# Tuning an antibody Fv against a bacterial protein

The target is a bacterial large polyvalent protein associated domain-containing protein.

Target sequence: MWHELKISKVEKIEKCVAEYQIWMHTVLPYGKLKIKIYEDQDKTYTGITDVRVRRKFDGEFEGGVGYGKSIEEALEDTIGWFLQVVDMDYPIADYPDGLTENDIEYVGYSDF

Starting Fv, with each chain numbered sequentially: VH: EVQLLESGGDLIQPGGSLRLSCAASGVTLRFSWASWVRQAPGKGLEWVSIILISGSTDYADSVKGRFTISRDNSKNTLYLQMHSLRAEDTAVYYCARPTSELSMDVWGKGTTVTVSS VL: DIVMTQSPSFLSASVGDRVTITCRASQGIINKLAWYQQKPGKAPKLLIQAASKLQSGVPSRFSGSGSGTEFTLTISSLQPEDFATYYCQQTKNMTLTFGQGTKVEIK

The two are predicted to dock like this:
Amino acid sequence: MWHELKISKVEKIEKCVAEYQIWMHTVLPYGKLKIKIYEDQDKTYTGITDVRVRRKFDGEFEGGVGYGKSIEEALEDTIGWFLQVVDMDYPIADYPDGLTENDIEYVGYSDF
Amino acid sequence: EVQLLESGGDLIQPGGSLRLSCAASGVTLRFSWASWVRQAPGKGLEWVSIILISGSTDYADSVKGRFTISRDNSKNTLYLQMHSLRAEDTAVYYCARPTSELSMDVWGKGTTVTVSS
Amino acid sequence: DIVMTQSPSFLSASVGDRVTITCRASQGIINKLAWYQQKPGKAPKLLIQAASKLQSGVPSRFSGSGSGTEFTLTISSLQPEDFATYYCQQTKNMTLTFGQGTKVEIK
Repeated sequence: MWHELKISKVEKIEKCVAEYQIWMHTVLPYGKLKIKIYEDQDKTYTGITDVRVRRKFDGEFEGGVGYGKSIEEALEDTIGWFLQVVDMDYPIADYPDGLTENDIEYVGYSDF
Repeated sequence: EVQLLESGGDLIQPGGSLRLSCAASGVTLRFSWASWVRQAPGKGLEWVSIILISGSTDYADSVKGRFTISRDNSKNTLYLQMHSLRAEDTAVYYCARPTSELSMDVWGKGTTVTVSS
Repeated sequence: DIVMTQSPSFLSASVGDRVTITCRASQGIINKLAWYQQKPGKAPKLLIQAASKLQSGVPSRFSGSGSGTEFTLTISSLQPEDFATYYCQQTKNMTLTFGQGTKVEIK
């Protein structure tokens, strides 16, 4: 069982257990967000998004992340966190057409 | 600016019940993680409970089965419902907001619960 | 639950001293550790998350290091405002346990 593996120099093992495509055309310039859900060796689930959003106060990019005791909990948590990141700097009242290409970046292959 | 303000701390007898509130501003609790952390007089910090955006919850073993974390999204308020209170529950109770790394970057001022005969 | 043990529990130091506080986890937590500062009568303040990531507005004399089970908070040159109690917290899982604290006092 990979949950029990302990190998010198290996700090962490995670299994990608799900990948979702999420459509949110009122938010994202191309309408689609991908979320991968990872199970760790403690059977905790973490979600991450393929899109990061530019923060207004420092210009750095912030992605969505979420946690849960199941795949479904982690998915909902990740979507919720991502939407909070967007809402903080891009509230619908000021951005009725959502984000532009310049407001986002995609996570590099090695980080997704 | 995110701000958290706790209320509802009181003097209560052992075995009693009490509900703490944490009013949030600058953040929508429906889309935020939230946590309770307590500190007994002269003692260290003790994590109590967390609620995730999904509604999933977790509790310290010392309060499991006696305390319930919840939120009312229409009032943007976090709650800690406490039952079967014991003298060892005497503490300042803080409302805190976790970051994406599950660290607490915003804290309220605290509300004091005293459990005494 | 992951037990966090801080060492020392109490430390006496002078302004200008280099101070090192150690936190040990009962099991591996990768880099999922936070450090807090708390002054009497105040809420804690987050100093460091993810073992070494210094928070905005925290002086550069604070640094964190470590991974796995052993972690260190270092204050390179202690200032008068740094006399406080310091806590570590594991952030690997949702049970978010704290260390017992290290009180740093004037020698």

Every structure here, and every gain or loss in binding, is computed rather than measured.

## VH W33Y and I53V

The starting Fv is the template on which changes are made. Its VH Trp33 lies against target Val65, Tyr67 and Trp81 and hydrogen-bonds to Asp77. VH Ile53 contacts target Gly80 and Trp81, its backbone bonding to Asp77. Do W33Y and I53V improve predicted binding?

No, they make it far worse. The design has no reliable placement; both side chains shrink, possibly leaving gaps beside target Trp81.

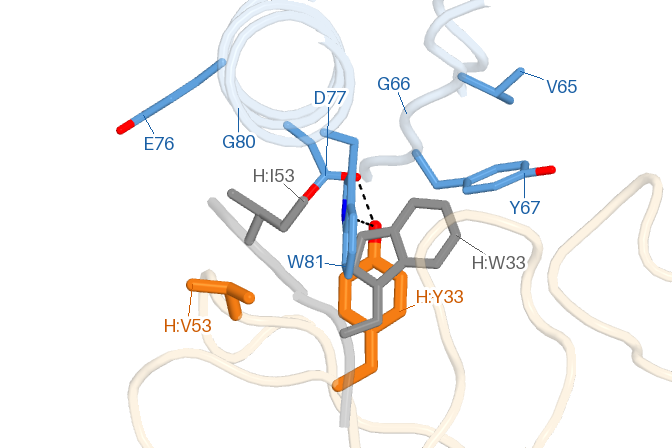
VH W33Y and I53V near target Tyr67, Asp77 and Trp81, with old side chains gray, new ones orange and target residues blue. Each close-up shows one of several predicted models, with close polar atoms joined by dashes; the text goes by what most predictions agree on, which may be fewer bonds.

## VH I53L and S54L

Like VH Ile53, VH Ser54 bonds to target Asp77 through its backbone, and it also touches Glu76. With leucine at both positions, is predicted binding increased, decreased or unchanged?

Greatly decreased, and the docking becomes uncertain. A bulky, nonpolar replacement for serine may fit poorly against this acidic helix.

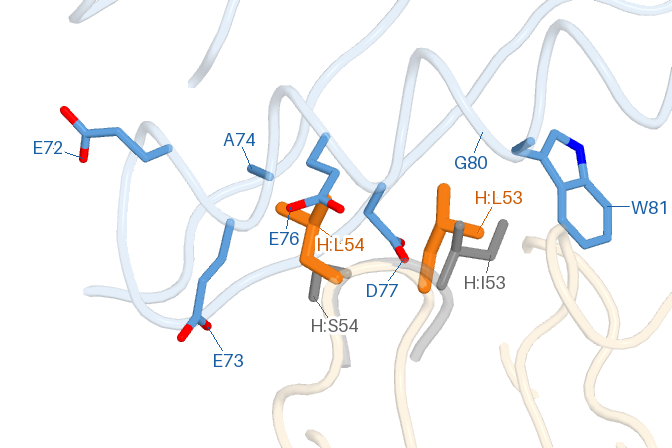
VH I53L and S54L, overlaid on the template's pose, near target Glu76, Asp77 and Trp81.

## VH I53V and L102F

VH Ile53 meets the target's helix, while VH Leu102 rests on target Tyr67 in a strand. Which way does predicted affinity move with I53V and L102F?

Sharply downward, with no dependable pose. Phenylalanine can stack with tyrosine, but it may lack room here, or the shortened VH residue 53 may be responsible.

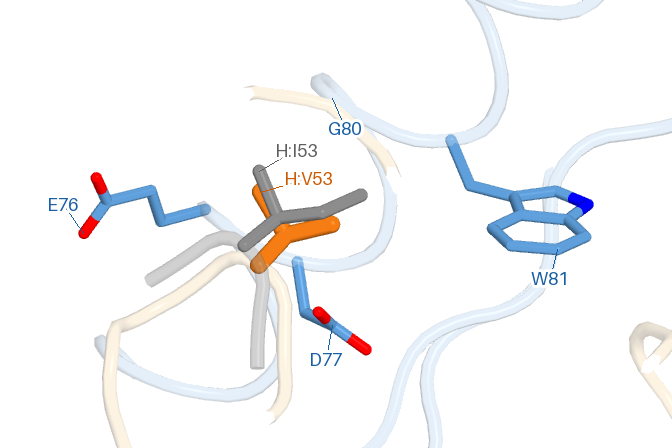
VH I53V beside target Asp77, Gly80 and Trp81.

## VH T99V and S100V

VH Thr99 grazes target Trp81. VH Ser100 lies against that ring and makes a backbone hydrogen bond to target Tyr67. Are two valines expected to make a better binder?

No, a worse one. Its contacts cannot be read confidently, but losing both hydroxyls and adding a branch at VH position 100 could unsettle CDR-H3.

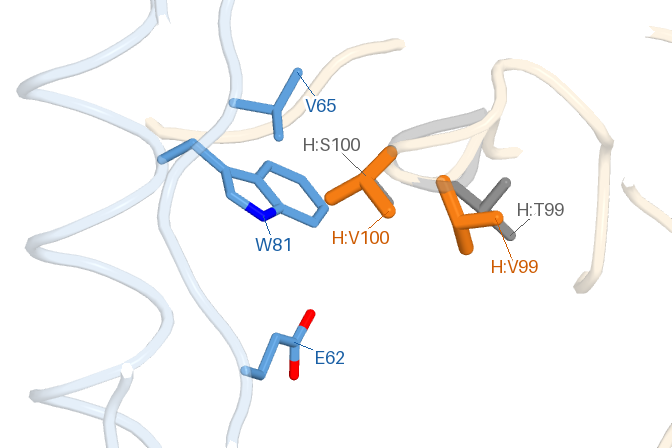
VH T99V and S100V near target Glu62, Val65 and Trp81.

## VH I53K and VL I30E

These changes put charges on two nonpolar contacts: VH Ile53, against target Gly80 and Trp81, and VL Ile30, against target Lys12. Does computed binding rise, fall or hold?

It falls steeply, and no trustworthy pose emerges. Both charges have opposite charges nearby, but burying them may cost more than pairing would repay.

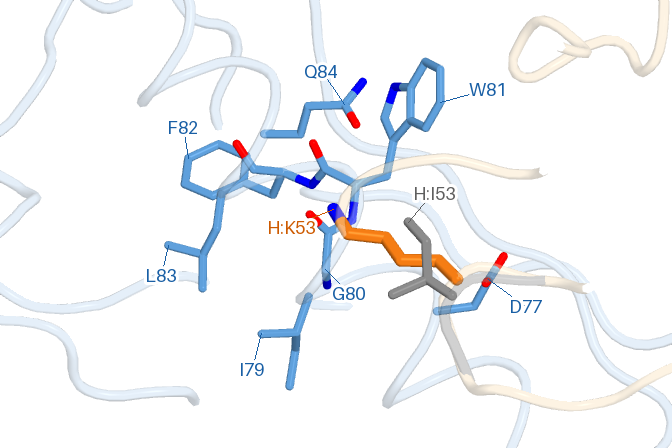
VH I53K, overlaid on the template's pose, near target Asp77, Gly80 and Trp81.

## VH V27I and I53Y

VH Val27 only brushes target Gln84, whereas VH Ile53 sits against Gly80 and Trp81. Where do V27I and I53Y take predicted affinity?

Far downward, leaving the binding mode unresolved. Smaller, reshaped, charged and aromatic replacements for VH Ile53 have now all fared badly. This suggests a close shape requirement, although each came with a second change.

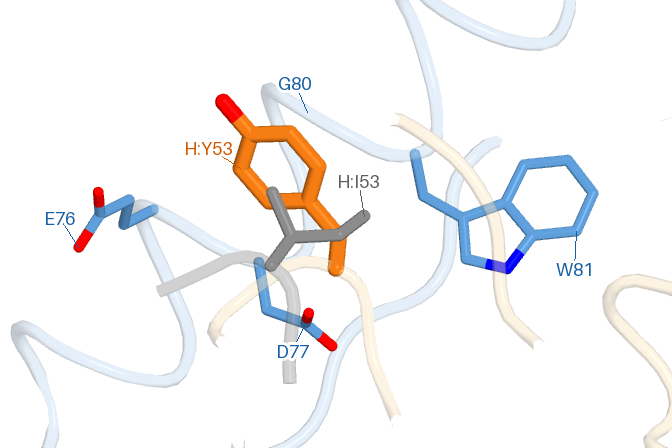
VH I53Y beside target Glu76, Asp77, Gly80 and Trp81.

## VH F31A and S100D

VH Phe31 covers target Gln84, and VH Ser100 contacts target Tyr67 and Trp81. Do F31A and S100D strengthen modelled binding?

No, they weaken it greatly, and the Fv cannot be placed reliably. Alanine gives up the ring's surface, while aspartate may be repelled by nearby target Glu62.

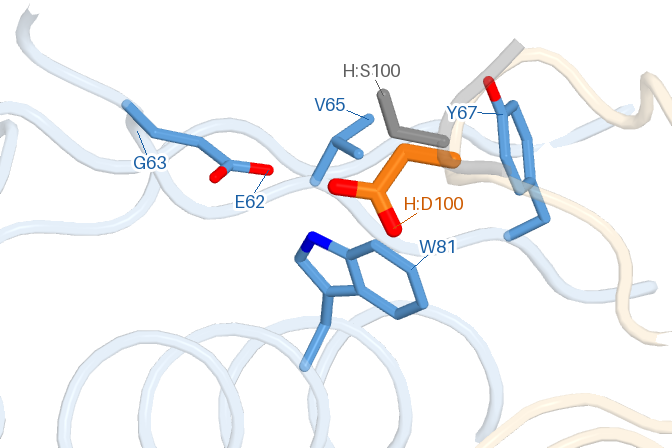
VH S100D, overlaid on the template's pose, near target Glu62, Tyr67 and Trp81.

## VH W33R and VL M94L

VH Trp33 spans target Val65, Tyr67, Asp77 and Trp81, and VL Met94 leans on target Lys69. Do W33R and M94L increase predicted binding, decrease it or leave it unchanged?

They increase it, and this design becomes the template. VH Arg33 forms a salt bridge with target Asp77, hydrogen-bonds to the Val65 backbone and still lies against Tyr67 and Trp81. VL Leu94 only skims target Tyr67. Nearby, VH Ser56 adds packing against target Glu73, while VH Ser54 loses its backbone bond to Asp77.

Arginine's flat, positive tip plausibly suits an acid flanked by aromatic rings, though the two changes are not tested separately.

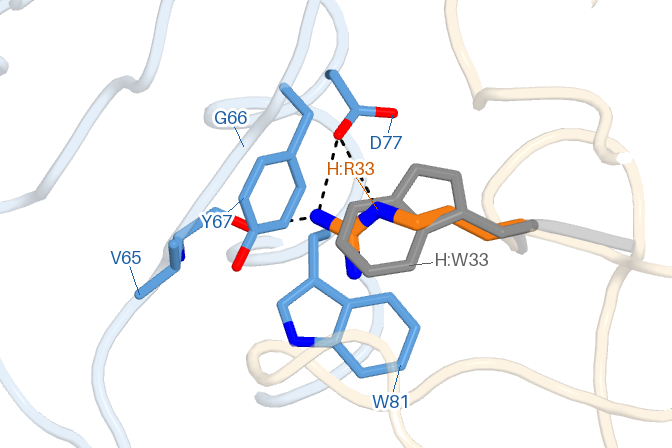
VH W33R among target Val65, Tyr67, Asp77 and Trp81.

## VH L52I and L102E

In the new template, VH Leu52 and Leu102 both press on target Tyr67. In which direction do L52I and L102E shift predicted affinity?

Steeply downward, without a credible pose. Glutamate probably makes a poor cover for the ring, and isoleucine's branch near the backbone may alter the fit.

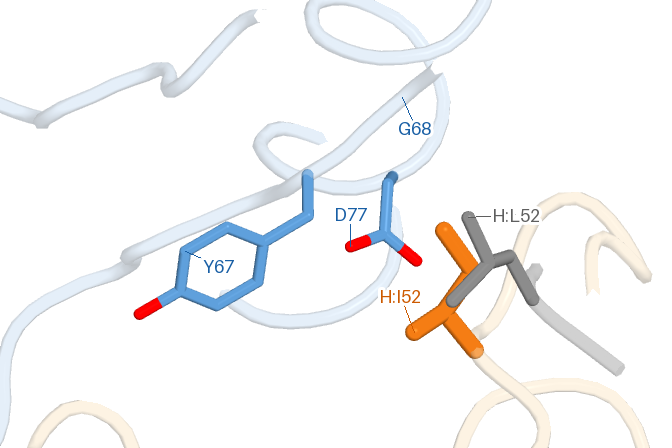
VH L52I near target Tyr67, Gly68 and Asp77.

## VH S32R and R33P

VH Ser32 lightly touches target Trp81 and Gln84, and VH Arg33 pairs with target Asp77. Should S32R and R33P give a better binder?

No, the prediction is much worse and the docking uncertain. Proline cannot form the salt bridge and restricts the backbone. An arginine one position earlier probably points the wrong way to substitute.

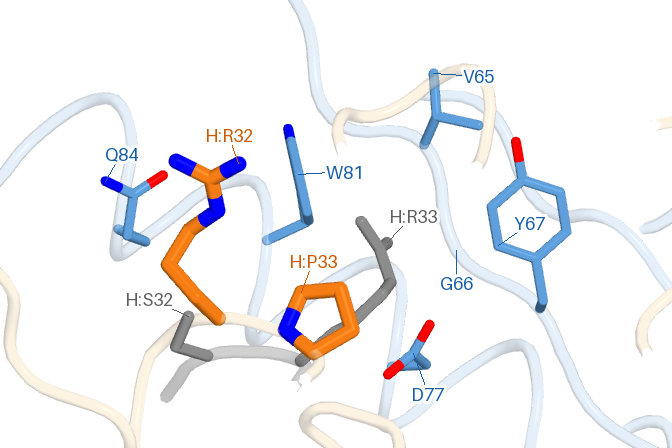
VH S32R and R33P near target Asp77, Trp81 and Gln84.

## VH S54P and S56H

VH Ser54 now contacts target Glu73 and Glu76, and VH Ser56 hydrogen-bonds to Glu73. Is computed binding stronger, weaker or the same with S54P and S56H?

Much weaker, with no clear placement. Proline may distort the CDR-H2 turn, and histidine may be too large to reproduce serine's short hydrogen bond.

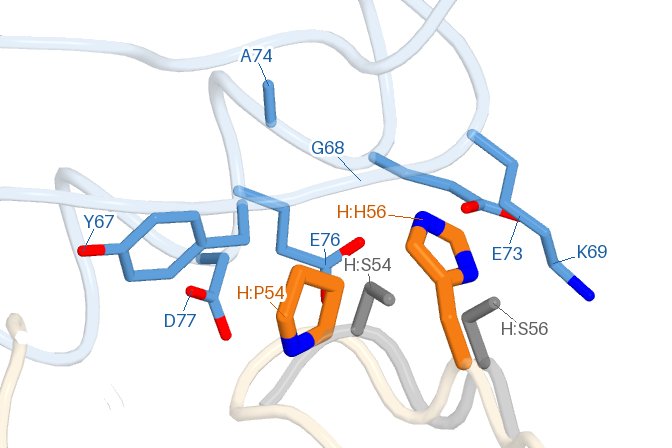
VH S54P and S56H, overlaid on the template's pose, near target Glu73, Glu76 and Asp77.

## VH I53L and S54R

VH Ile53 contacts target Asp77, Gly80 and Trp81, while VH Ser54 faces target Glu73 and Glu76. Which way do I53L and S54R move predicted affinity?

Far downward. VH Arg54 does gain a salt bridge to target Glu76 and a backbone bond to Glu73, and VH Leu52 picks up target Gly68 and Glu73. But VH Leu53 now touches target Glu76 and Asp77, losing Gly80, Trp81 and its backbone bond. VH Ser56 no longer packs against target Glu73, and VL Lys53 approaches the like-charged target Arg55.

The new bridge apparently cannot compensate for this shifted fit.

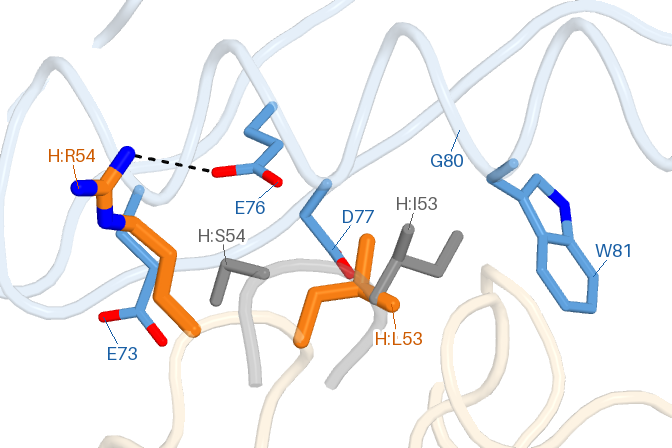
VH I53L and S54R near target Glu73, Glu76, Asp77 and Trp81.

## VH R33H and T99S

VH Arg33 bonds to target Asp77 and the Val65 backbone, while VH Thr99 has only marginal contact with target Trp81. Do R33H and T99S improve expected binding?

No, they worsen it greatly, and the pose is unreliable. Histidine, shorter and mostly neutral, probably cannot make both of arginine's bonds.

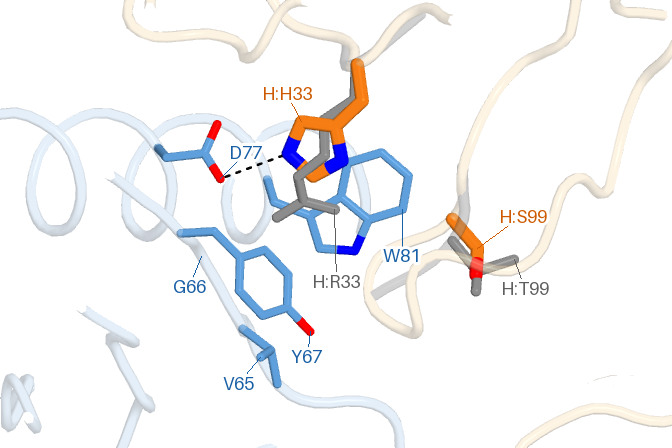
VH R33H and T99S near target Val65, Asp77 and Trp81.

## VH L52V and VL L94I

VH Leu52 rests on target Tyr67, which VL Leu94 just reaches. With L52V and L94I, is predicted binding increased, decreased or unchanged?

Greatly decreased, with no dependable docking. Valine, like isoleucine earlier, branches next to the backbone, hinting that VH position 52 needs leucine's shape. Neither replacement is tested alone.

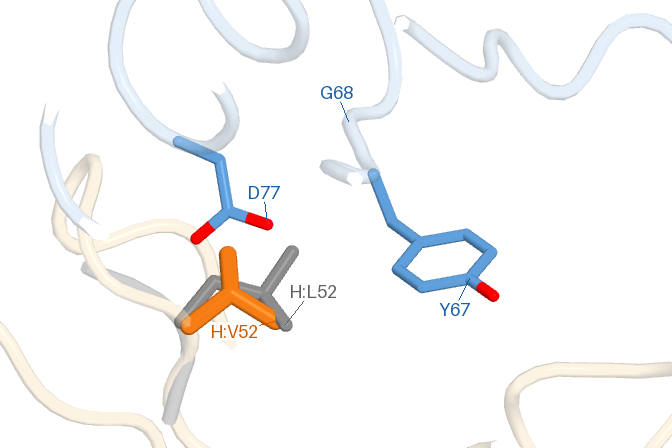
VH L52V near target Tyr67, Gly68 and Asp77.

## VH P98L and VL T95V

VH Pro98 grazes target Trp81, and VL Thr95 has no consistent target contact. Where does predicted affinity go with P98L and T95V?

Upward, and both changes are kept. VH Leu98 still only grazes target Trp81, and VL Val95 makes no lasting contact, so their own contacts do not explain the gain. Elsewhere, VH Ser32 gains a hydrogen bond to target Gln84 and VH Arg33 packs against Asp77, suggesting an indirect adjustment of the loops.

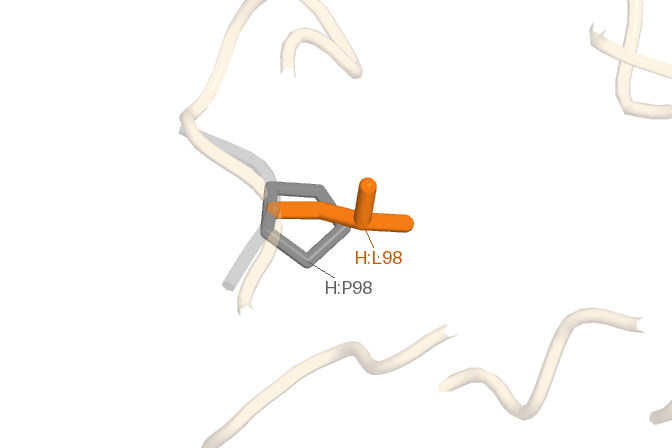
Close-up of VH P98L, with no target residue near enough to be drawn.

## What the predictions favor

The best design carries VH W33R and P98L with VL M94L and T95V. It is predicted to bind far better than the starting Fv, with moderate confidence in its interface.

Final sequence: VH: EVQLLESGGDLIQPGGSLRLSCAASGVTLRFSRASWVRQAPGKGLEWVSIILISGSTDYADSVKGRFTISRDNSKNTLYLQMHSLRAEDTAVYYCARLTSELSMDVWGKGTTVTVSS VL: DIVMTQSPSFLSASVGDRVTITCRASQGIINKLAWYQQKPGKAPKLLIQAASKLQSGVPSRFSGSGSGTEFTLTISSLQPEDFATYYCQQTKNLVLTFGQGTKVEIK

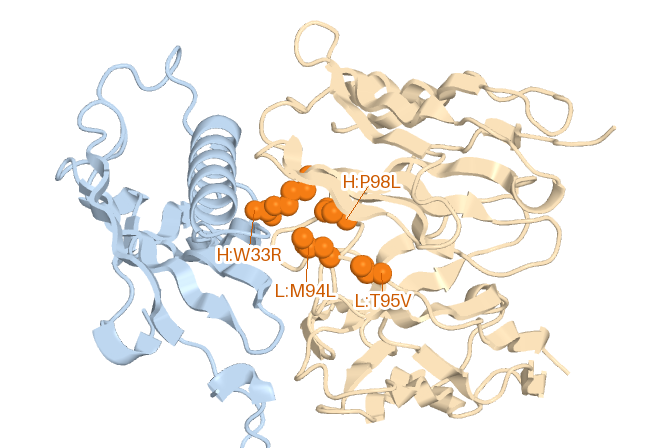
The final complex, with the target pale blue, the binder pale orange and side chains that differ from the start as orange spheres.

The interface centers on target Tyr67, Asp77 and Trp81. Because all changes come in pairs, preferences at single positions are inferences. The predictions favor a long, positive arginine at VH 33 to reach Asp77 between the rings, isoleucine at VH 53 against Gly80 and Trp81, and leucines at VH 52 and 102 on Tyr67.

Around this core, they favor small serines at VH 54 and 56 beside the acidic helix, and at VH 100 beside Trp81. VH Phe31 and Ser32 engage target Gln84. The VH Thr57 backbone bond to target Lys69, VL Ile30 against target Lys12, and VL Lys92's salt bridges to target Asp40 and Asp42 persist from start to finish.

The predictions argue against replacing VH Ile53, even conservatively, putting proline at VH 33 or 54, placing acids at VH 100 or 102, and trading existing packing for a peripheral salt bridge.